# Mutations in a nanobody directed at a Bacteroidota nicotinamidase

A tryptophan, set between a valine and a proline in a loop, marks this site on a nicotinamidase from Bacteroidota. Other aromatic and aliphatic residues lie nearby, along with glutamates and a lysine.

Target: MKSEKAVPVVVVVDMLYDFIDGTLACLNSESAVKEAVKFINKHDDMVVAYICDHHPSNHSSFTEFGGVWPPHCVQGTRGGSVHDSFYSEILNKNSRPQRGNLFLKGEDPLKEQYSGYEAVNSVNGTLDNYIKMHAADQGDGDVYVCGIATEFCINATVRDLADSGRRVYLISDALAYVEREGHEKILKELSHYKNVTII

Starting nanobody: QVQLQESGGGLVQAGGSLRLSCAASGTTASSLINGWYRQAPGKERELVAGISLLGYSGYADSVKSRFTISRDNAKNTVYLQMNSLKPEDTAVYYCAAKEPIATDYDYWGQGTQVTVSS

The predicted pose of the binder on its target:
């Protein structure tokens, strides 16, 4: 059932321990987590969706299986868990990670899935449908995006959201990245979308 | 614009070694996923080795333990060290690169011939 009043969705991408202090730790990750939590608390009238890499142990992206990544975000591990700050420091309990707003990606061992656009929650609802549900009759819904990493999952997710026709607000202080130069390159590319605003 | 230039190919006896180099310009190689492909006459091009932005590397089974991919960020250059070469390694070797989320490799060098004689 669509919301009576349009409410933007904050999409938190892959703020998971393997990207913060684990096997694929990224630059700016702890600061980005803090900025994301601050943003969510400041805008407690927005709803939040969490996108989580959730790989089987035999995922083709891993070096043992010919990929270019170490094992990361393996199902059932701490590395695939959302940072504790989102559970302990978000004031509105409905905005904390929970069954209905956790969307999983990367579960097919044969497919690299950077984008959260087709991620699904525990009842096979998609991120796309979740955003639309909160948009009321005002189109496909506005989104705010933060997370890890600018060059990969953020890049792919923002492009998919923008291609769907949505207004996308990318929270630059709440981004972590593999490398500063690559991060800046991707931000410049994304800013060329007329419906993407870097805030 | 991104340009990739291979060097280091040539003729080598079986059991020998070669080191291929791929100099990048118009970009920083460390902001891309880099790979080496090879194509023998009459065969499809195959990925031999890849290296991620973080420096982790993966290899085709046929070259595991014999080939090593590496990157020197200061020289903006990607290398393929090929040891214990076999006649079946004879091919044109291409360096290639792709943007982080691209499905396909978009940037290609001209290729360098490696010939391994028995």
């Amino acid at each position: 059932m669509k919301s009576e009043k349009a409410v933007p969705v904050v999409v938190v991408v892959d703020m998971l321990y393997d990207f913060i202090d684990g096997t694929l730790a990224c630059l700016n990750s702890e600061s980005a987590v803090k900025e994301a939590v601050k943003f969510i608390n400041k805008h407690d009238d927005m709803v939040v969706a969490y996108i989580c890499d959730h790989h089987p142990s035999n995922h083709s992206s891993f070096t043992e299986f010919g990929g270019v990544w170490p094992p990361h975000c393996v199902q059932g591990t701490r590395g695939g868990s959302v940072h504790d700050s989102f559970y302990s420091e978000i004031l509105n309990k409905n905005s904390r990670p929970q069954r209905g707003n956790l969307f999983l990606k990367g579960e097919d061992p044969l497919k690299e899935q950077y984008s959260g656009y087709e991620a699904v929650n525990s009842v096979n609802g998609t991120l796309d449908n979740y955003i639309k549900m909160h948009a009321a009759d005002q189109g496909d819904g506005d989104v705010y995006v933060c997370g890890i990493a600018t060059e990969f999952c953020i890049n792919a997710t923002v492009r998919d959201l923008a291609d769907s026709g949505r207004r996308v607000y990318l929270i630059s202080d709440a981004l972590a990245y593999v490398e500063r130069e690559g991060h800046e390159k991707i931000l410049k590319e994304l800013s060329h979308y007329k419906n993407v605003t870097i805030i | 614009q991104v340009q990739l230039q291979e060097s280091g190919g040539g003729l080598v006896q079986a059991g020998g070694s070669l080191r291929l180099s791929c100099a990048a310009s118009g970009t920083t190689a460390s902001s891309l996923i880099n790979g080496w492909y090879r194509q023998a006459p009459g065969k499809e091009r195959e990925l031999v080795a890849g290296i991620s932005l973080l420096g982790y590397s993966g290899y085709a089974d046929s070259v595991k333990s014999r080939f090593t991919i590496s990157r020197d960020n200061a020289k903006n250059t990607v290398y393929l060290q090929m040891n214990s070469l076999k006649p079946e390694d004879t091919a044109v070797y291409y360096c290639a690169a792709k943007e982080p989320i691209a499905t396909d490799y978009d940037y290609w060098g001209q290729g360098t011939q490696v010939t391994v004689s028995s």

All structures and effects are computed, and none has been confirmed by experiment. Numbering is sequential along each chain, without an antibody scheme. Each mutant is built from and compared with the parent, the best design so far, and mutations are carried forward only where stated.

## L32→P + G58→Y

With L32→P + G58→Y, the nanobody's predicted hold on the target loosens. L32 in CDR1 grazes target K185, and G58 in CDR2 skirts target G66, G67 and V68. The mutant cannot be placed reliably. Backbone strain from proline or crowding by tyrosine could be responsible.

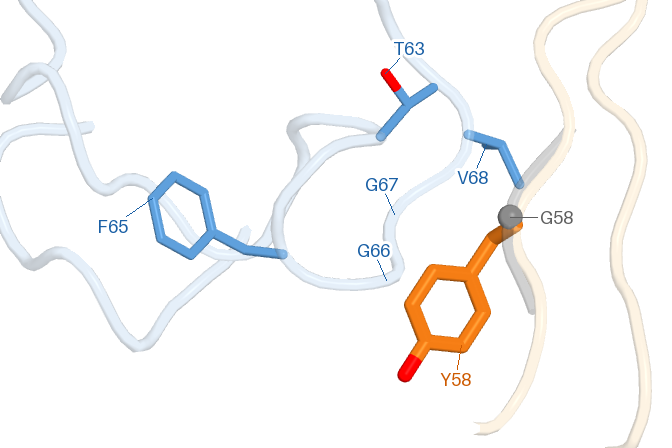
G58→Y laid onto the parent's pose near target G66, G67 and V68, with the old side chain gray, the new one orange and target residues blue. Each close-up shows one of several predicted models, with close polar atoms joined by dashes; a bond that most other predictions lack is treated as absent in the text.

## T28→S

After T28→S, the modelled complex stays about as strong as before. T28 in CDR1 hydrogen-bonds to target E181, which serine only brushes. Elsewhere, binder I33 gains contact with target V68 while binder L54 loses target W69, so the changes may offset one another.

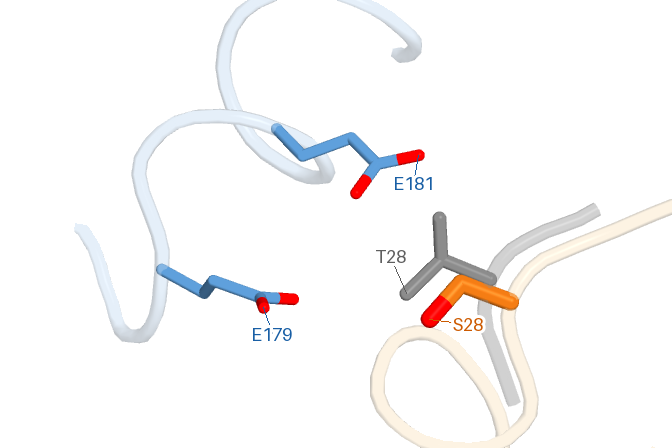
T28→S beside target E179 and E181.

## S52→W

The interaction made by the S52→W mutant is predicted to lose strength against the parent. S52 in CDR2 hydrogen-bonds to the backbone of target V68 and rests against V68 and W69. Tryptophan yields no dependable pose, probably because it is too bulky for so close an approach.

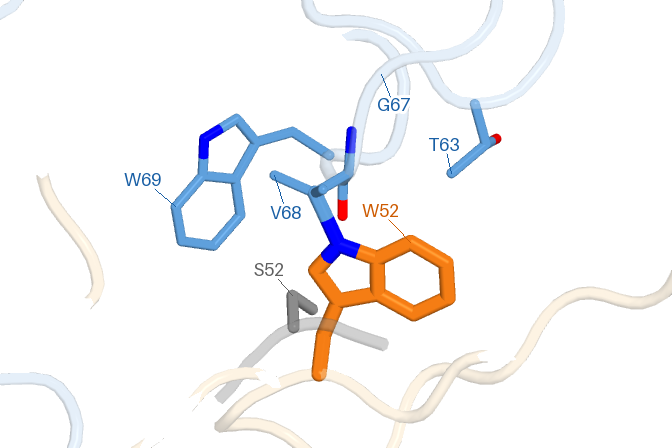
S52→W with target T63, G67, V68 and W69.

## Y56→M

The Y56→M mutant is expected to be a weaker binder than the parent. The ring of Y56 in CDR2 lies against target P70, whereas the mutant's placement is uncertain. Flexible methionine may be a poor substitute for a flat aromatic face against proline.

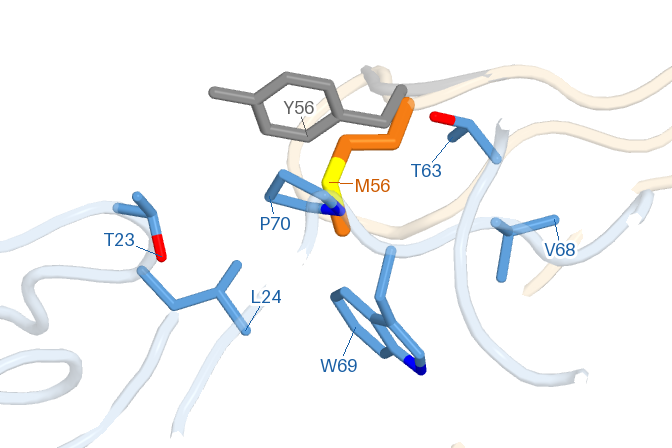
Y56→M laid onto the parent's pose near target L24, W69 and P70.

## T28→L + S31→G + Y59→R

Once T28→L + S31→G + Y59→R are made, the computed interaction is undermined. Leucine cannot supply T28's hydrogen bond to target E181. S31 in CDR1 only grazes target E179 and K185, as Y59 in CDR2 does target G66. No reliable pose emerges, and the effects cannot be separated.

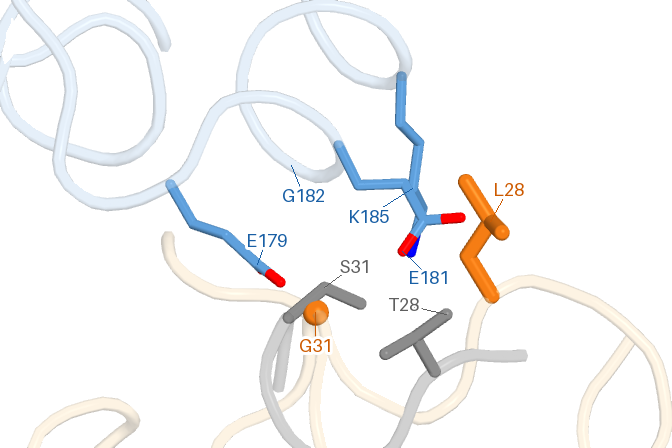
T28→L + S31→G laid onto the parent's pose near target E179, E181 and K185.

## S52→N

The nanobody is altered by S52→N, and its predicted grip tightens. Like serine, asparagine bonds to the target's V68 backbone and sits against V68 and W69. Binder S30 loses its hydrogen bond to target E179, and binder L54 its contact with W69. A compact polar residue seems to suit position 52, although the contacts do not explain the gain. This mutant becomes the parent.

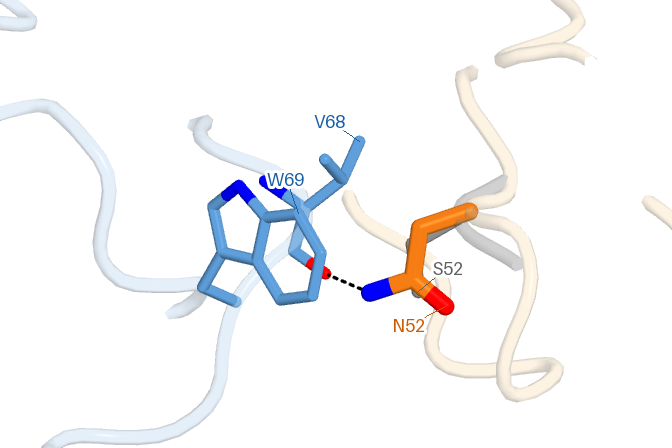
S52→N against target V68 and W69.

## I51→Y

With I51→Y, the modelled hold on the target loosens. I51 in CDR2 has only marginal contact with target V68, and the mutant has no trustworthy pose. This position usually faces the nanobody's core, so tyrosine may disturb the loop's support.

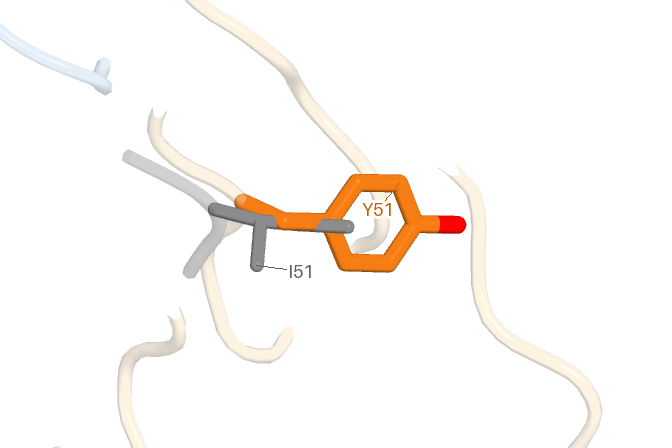
I51→Y, with no target residue close enough to be drawn.

## G50→D

Owing to G50→D, the predicted complex weakens sharply. G50, at the base of CDR2, just reaches target V68, and the mutant cannot be positioned with confidence. Aspartate may force bulk and charge into a tight space beside that nonpolar residue.

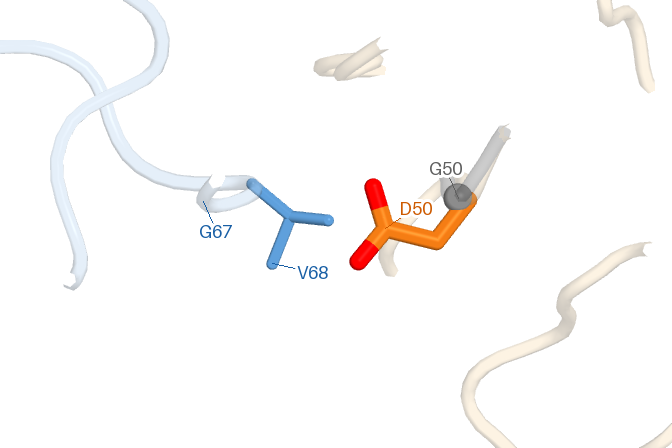
G50→D laid onto the parent's pose near target G67 and V68.

## T27→I + I33→V + E99→F

The interaction made by the T27→I + I33→V + E99→F mutant is computed to be far weaker than the parent's. In CDR1, T27 lightly touches target K185, and I33 target Y114 and F152. E99 in CDR3 forms a salt bridge with K185, which phenylalanine cannot make. That loss is a plausible cause, but it is not isolated and the pose is unresolved.

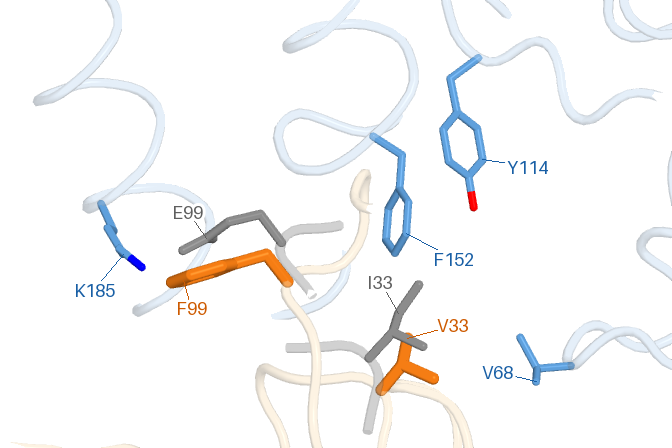
I33→V + E99→F with target V68, Y114, F152 and K185.

## S31→R + I101→L

The S31→R + I101→L mutant is predicted to bind more weakly than the parent. S31 grazes target K185, while I101 in CDR3 nestles among target Y114, F152, N155 and A156. The mutant's pose is unreliable. Arginine could repel the lysine, or leucine's different branching could spoil the fit.

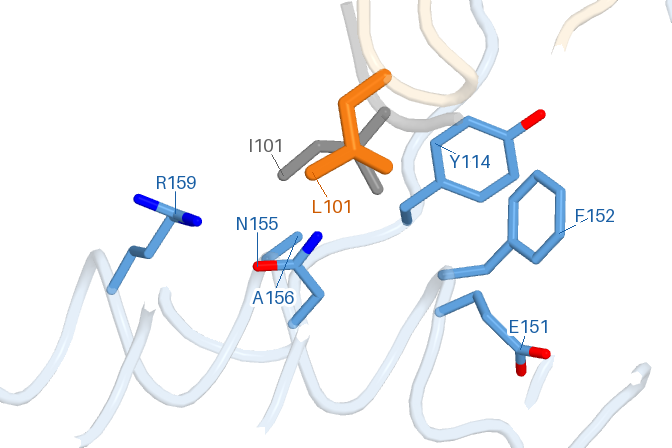
I101→L among target Y114, F152, N155 and A156.

## I33→P

Once I33→P is made, the modelled interaction is severely undermined, and no dependable pose remains. I33 only brushes target Y114 and F152, so lost contact explains little. Proline may instead distort the backbone at the end of CDR1.

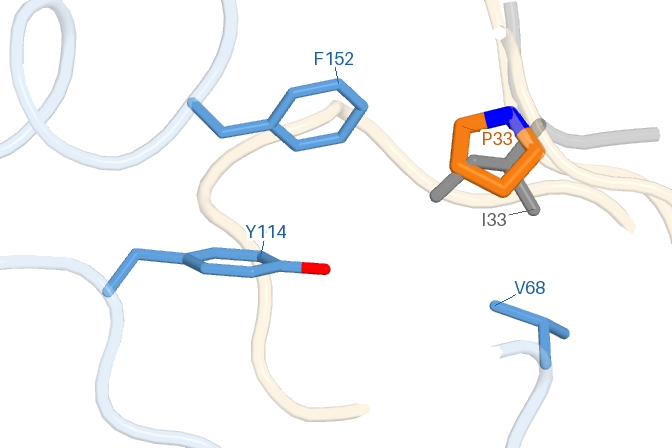
I33→P near target V68, Y114 and F152.

## S57→K

The nanobody is altered by S57→K, and its predicted grip loosens. S57 in CDR2 skims target T63 and G67, while lysine keeps only the light touch on T63 and finds no salt bridge. Such faint contacts leave the decline largely unexplained.

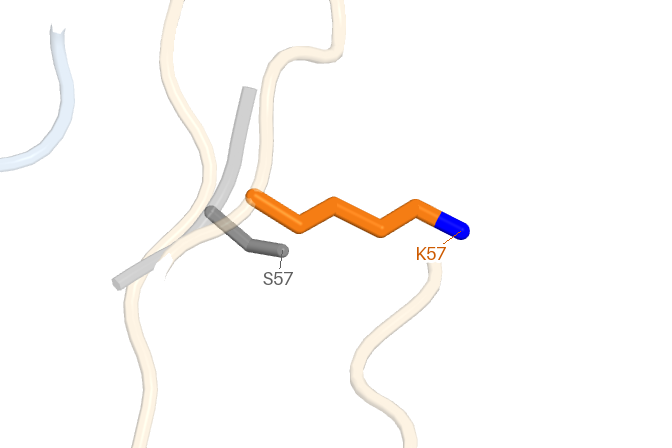
S57→K, with no target residue close enough to be drawn.

## L32→Q + N52→W

With L32→Q + N52→W, the computed hold loosens greatly. In the parent, L32 grazes target K185 and N52 bonds to the backbone of target V68. The mutant has no credible placement. This agrees with the earlier result for tryptophan at 52, though glutamine may contribute.

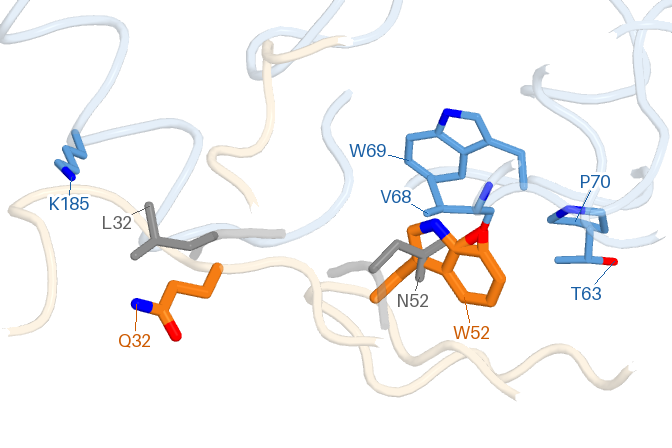
L32→Q + N52→W with target V68, W69, P70 and K185.

## L54→F

Owing to L54→F, the predicted complex strengthens greatly. In the parent, L54 in CDR2 leans only on target V178. Phenylalanine keeps that contact and also reaches target L24, C26 and W69, suggesting that its broader ring fills a hydrophobic pocket that leucine leaves partly empty. The mutation is carried forward.

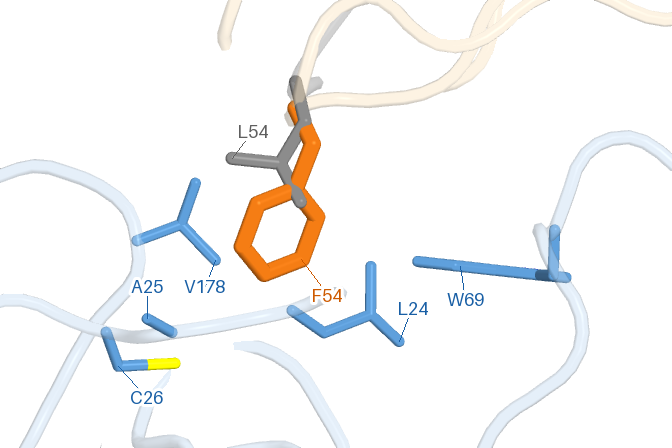
L54→F among target L24, C26, W69 and V178.

## S31→I + T103→E

The interaction made by the S31→I + T103→E mutant is expected to gain strength over the parent. Serine only skirts target E179 and K185, whereas isoleucine settles against E181 and G182 in a target helix. Position 103 in CDR3 makes no lasting contact before or after. The added packing is a likely explanation, but neither mutation is tested alone. Both are retained.

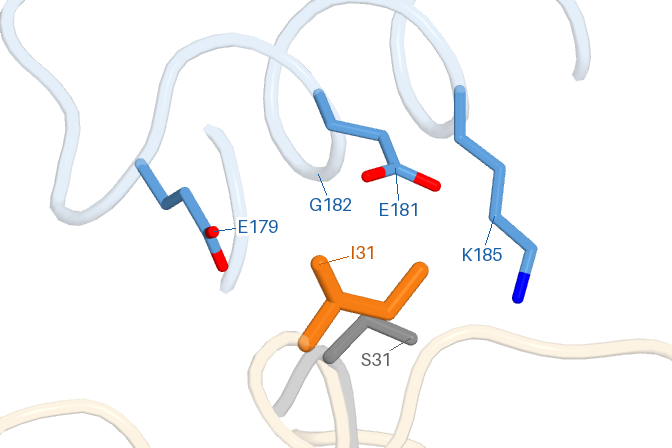
S31→I beside target E179, E181, G182 and K185.

## T28→S + A29→V + L53→P

The T28→S + A29→V + L53→P mutant is a stronger predicted binder than the parent. S28 keeps the hydrogen bond to target E181 with less packing, and position 29 in CDR1 still has no stable contact. In CDR2, P53 keeps target F152 but gives up leucine's contacts with E151 and V178. Binder I31 gains contact with target K185. Proline may stiffen the loop favorably, but the contacts do not settle the cause. All three mutations enter the parent.

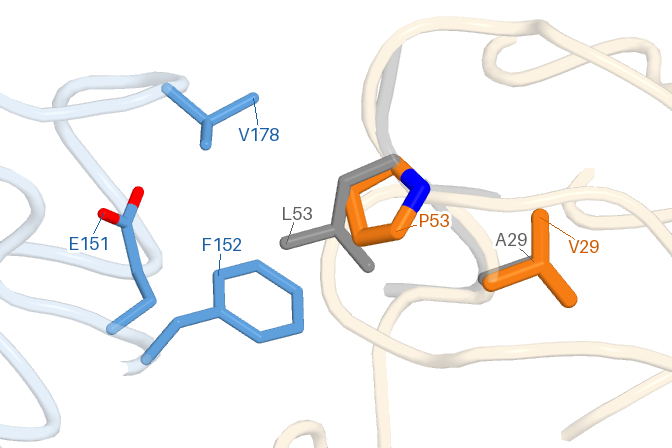
A29→V + L53→P with target E151, F152 and V178.

## N52→M + P100→R

Once N52→M + P100→R are made, the modelled interaction is badly undermined. Methionine's side chain cannot replace N52's hydrogen bond to the target's V68 backbone. Arginine puts a long, charged chain where P100 in CDR3 lies against target E151 and F152. The pose is uncertain, and either mutation could be responsible.

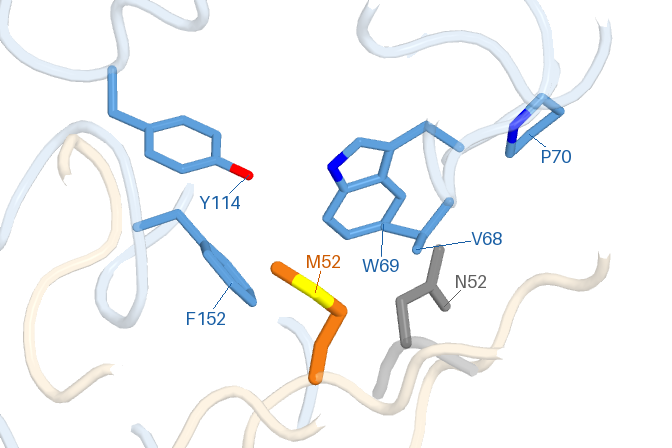
N52→M with target V68, W69 and P70.

## The resulting design

The best design carries T28→S + A29→V + S31→I + S52→N + L53→P + L54→F + T103→E. It has a confidently modelled interface and is predicted to bind far more strongly than the starting nanobody.

Sequence: QVQLQESGGGLVQAGGSLRLSCAASGTSVSILINGWYRQAPGKERELVAGINPFGYSGYADSVKSRFTISRDNAKNTVYLQMNSLKPEDTAVYYCAAKEPIAEDYDYWGQGTQVTVSS

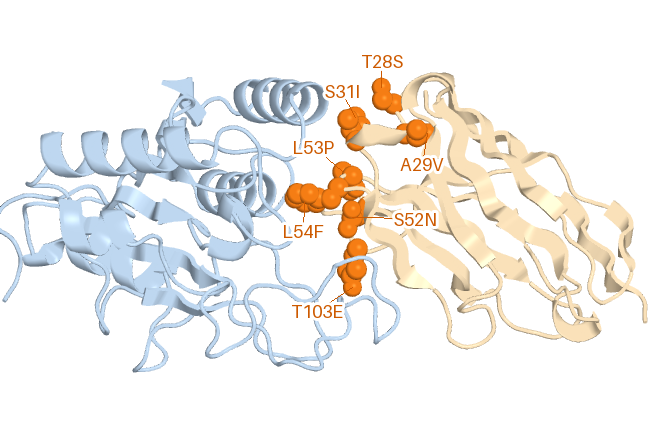
The whole final complex, with the target pale blue, the nanobody pale orange and side chains that differ from the start as orange spheres.

## What the target wants from a binder

The predictions favor a CDR2 fitted closely around target W69. Most clearly, they favor phenylalanine at binder position 54, reaching target L24, C26, W69 and V178. Position 52 suits a compact polar residue, preferably asparagine, that bonds to the target's V68 backbone. Binder Y56 supplies a ring against target L24 and P70 and a hydrogen bond to the T23 backbone.

Nonpolar binder residues P53, P100 and I101 cover target F152, with I101 extending to Y114, N155 and A156. On the charged side of the site, hydroxyls at binder 28 and 30 bond to target E181 and E179, respectively. Binder I31 lies along the helix bearing K185, and binder E99 pairs with that lysine. Support for the choices at 31, 53 and 99–101 comes only from contacts and combined mutations.

The predictions disfavor tryptophan at binder position 52, methionine at 56, aspartate at 50, tyrosine at 51, proline at 33 and lysine at 57. The last four positions make little contact with the target, so a marginal contact does not mean a position is free to change.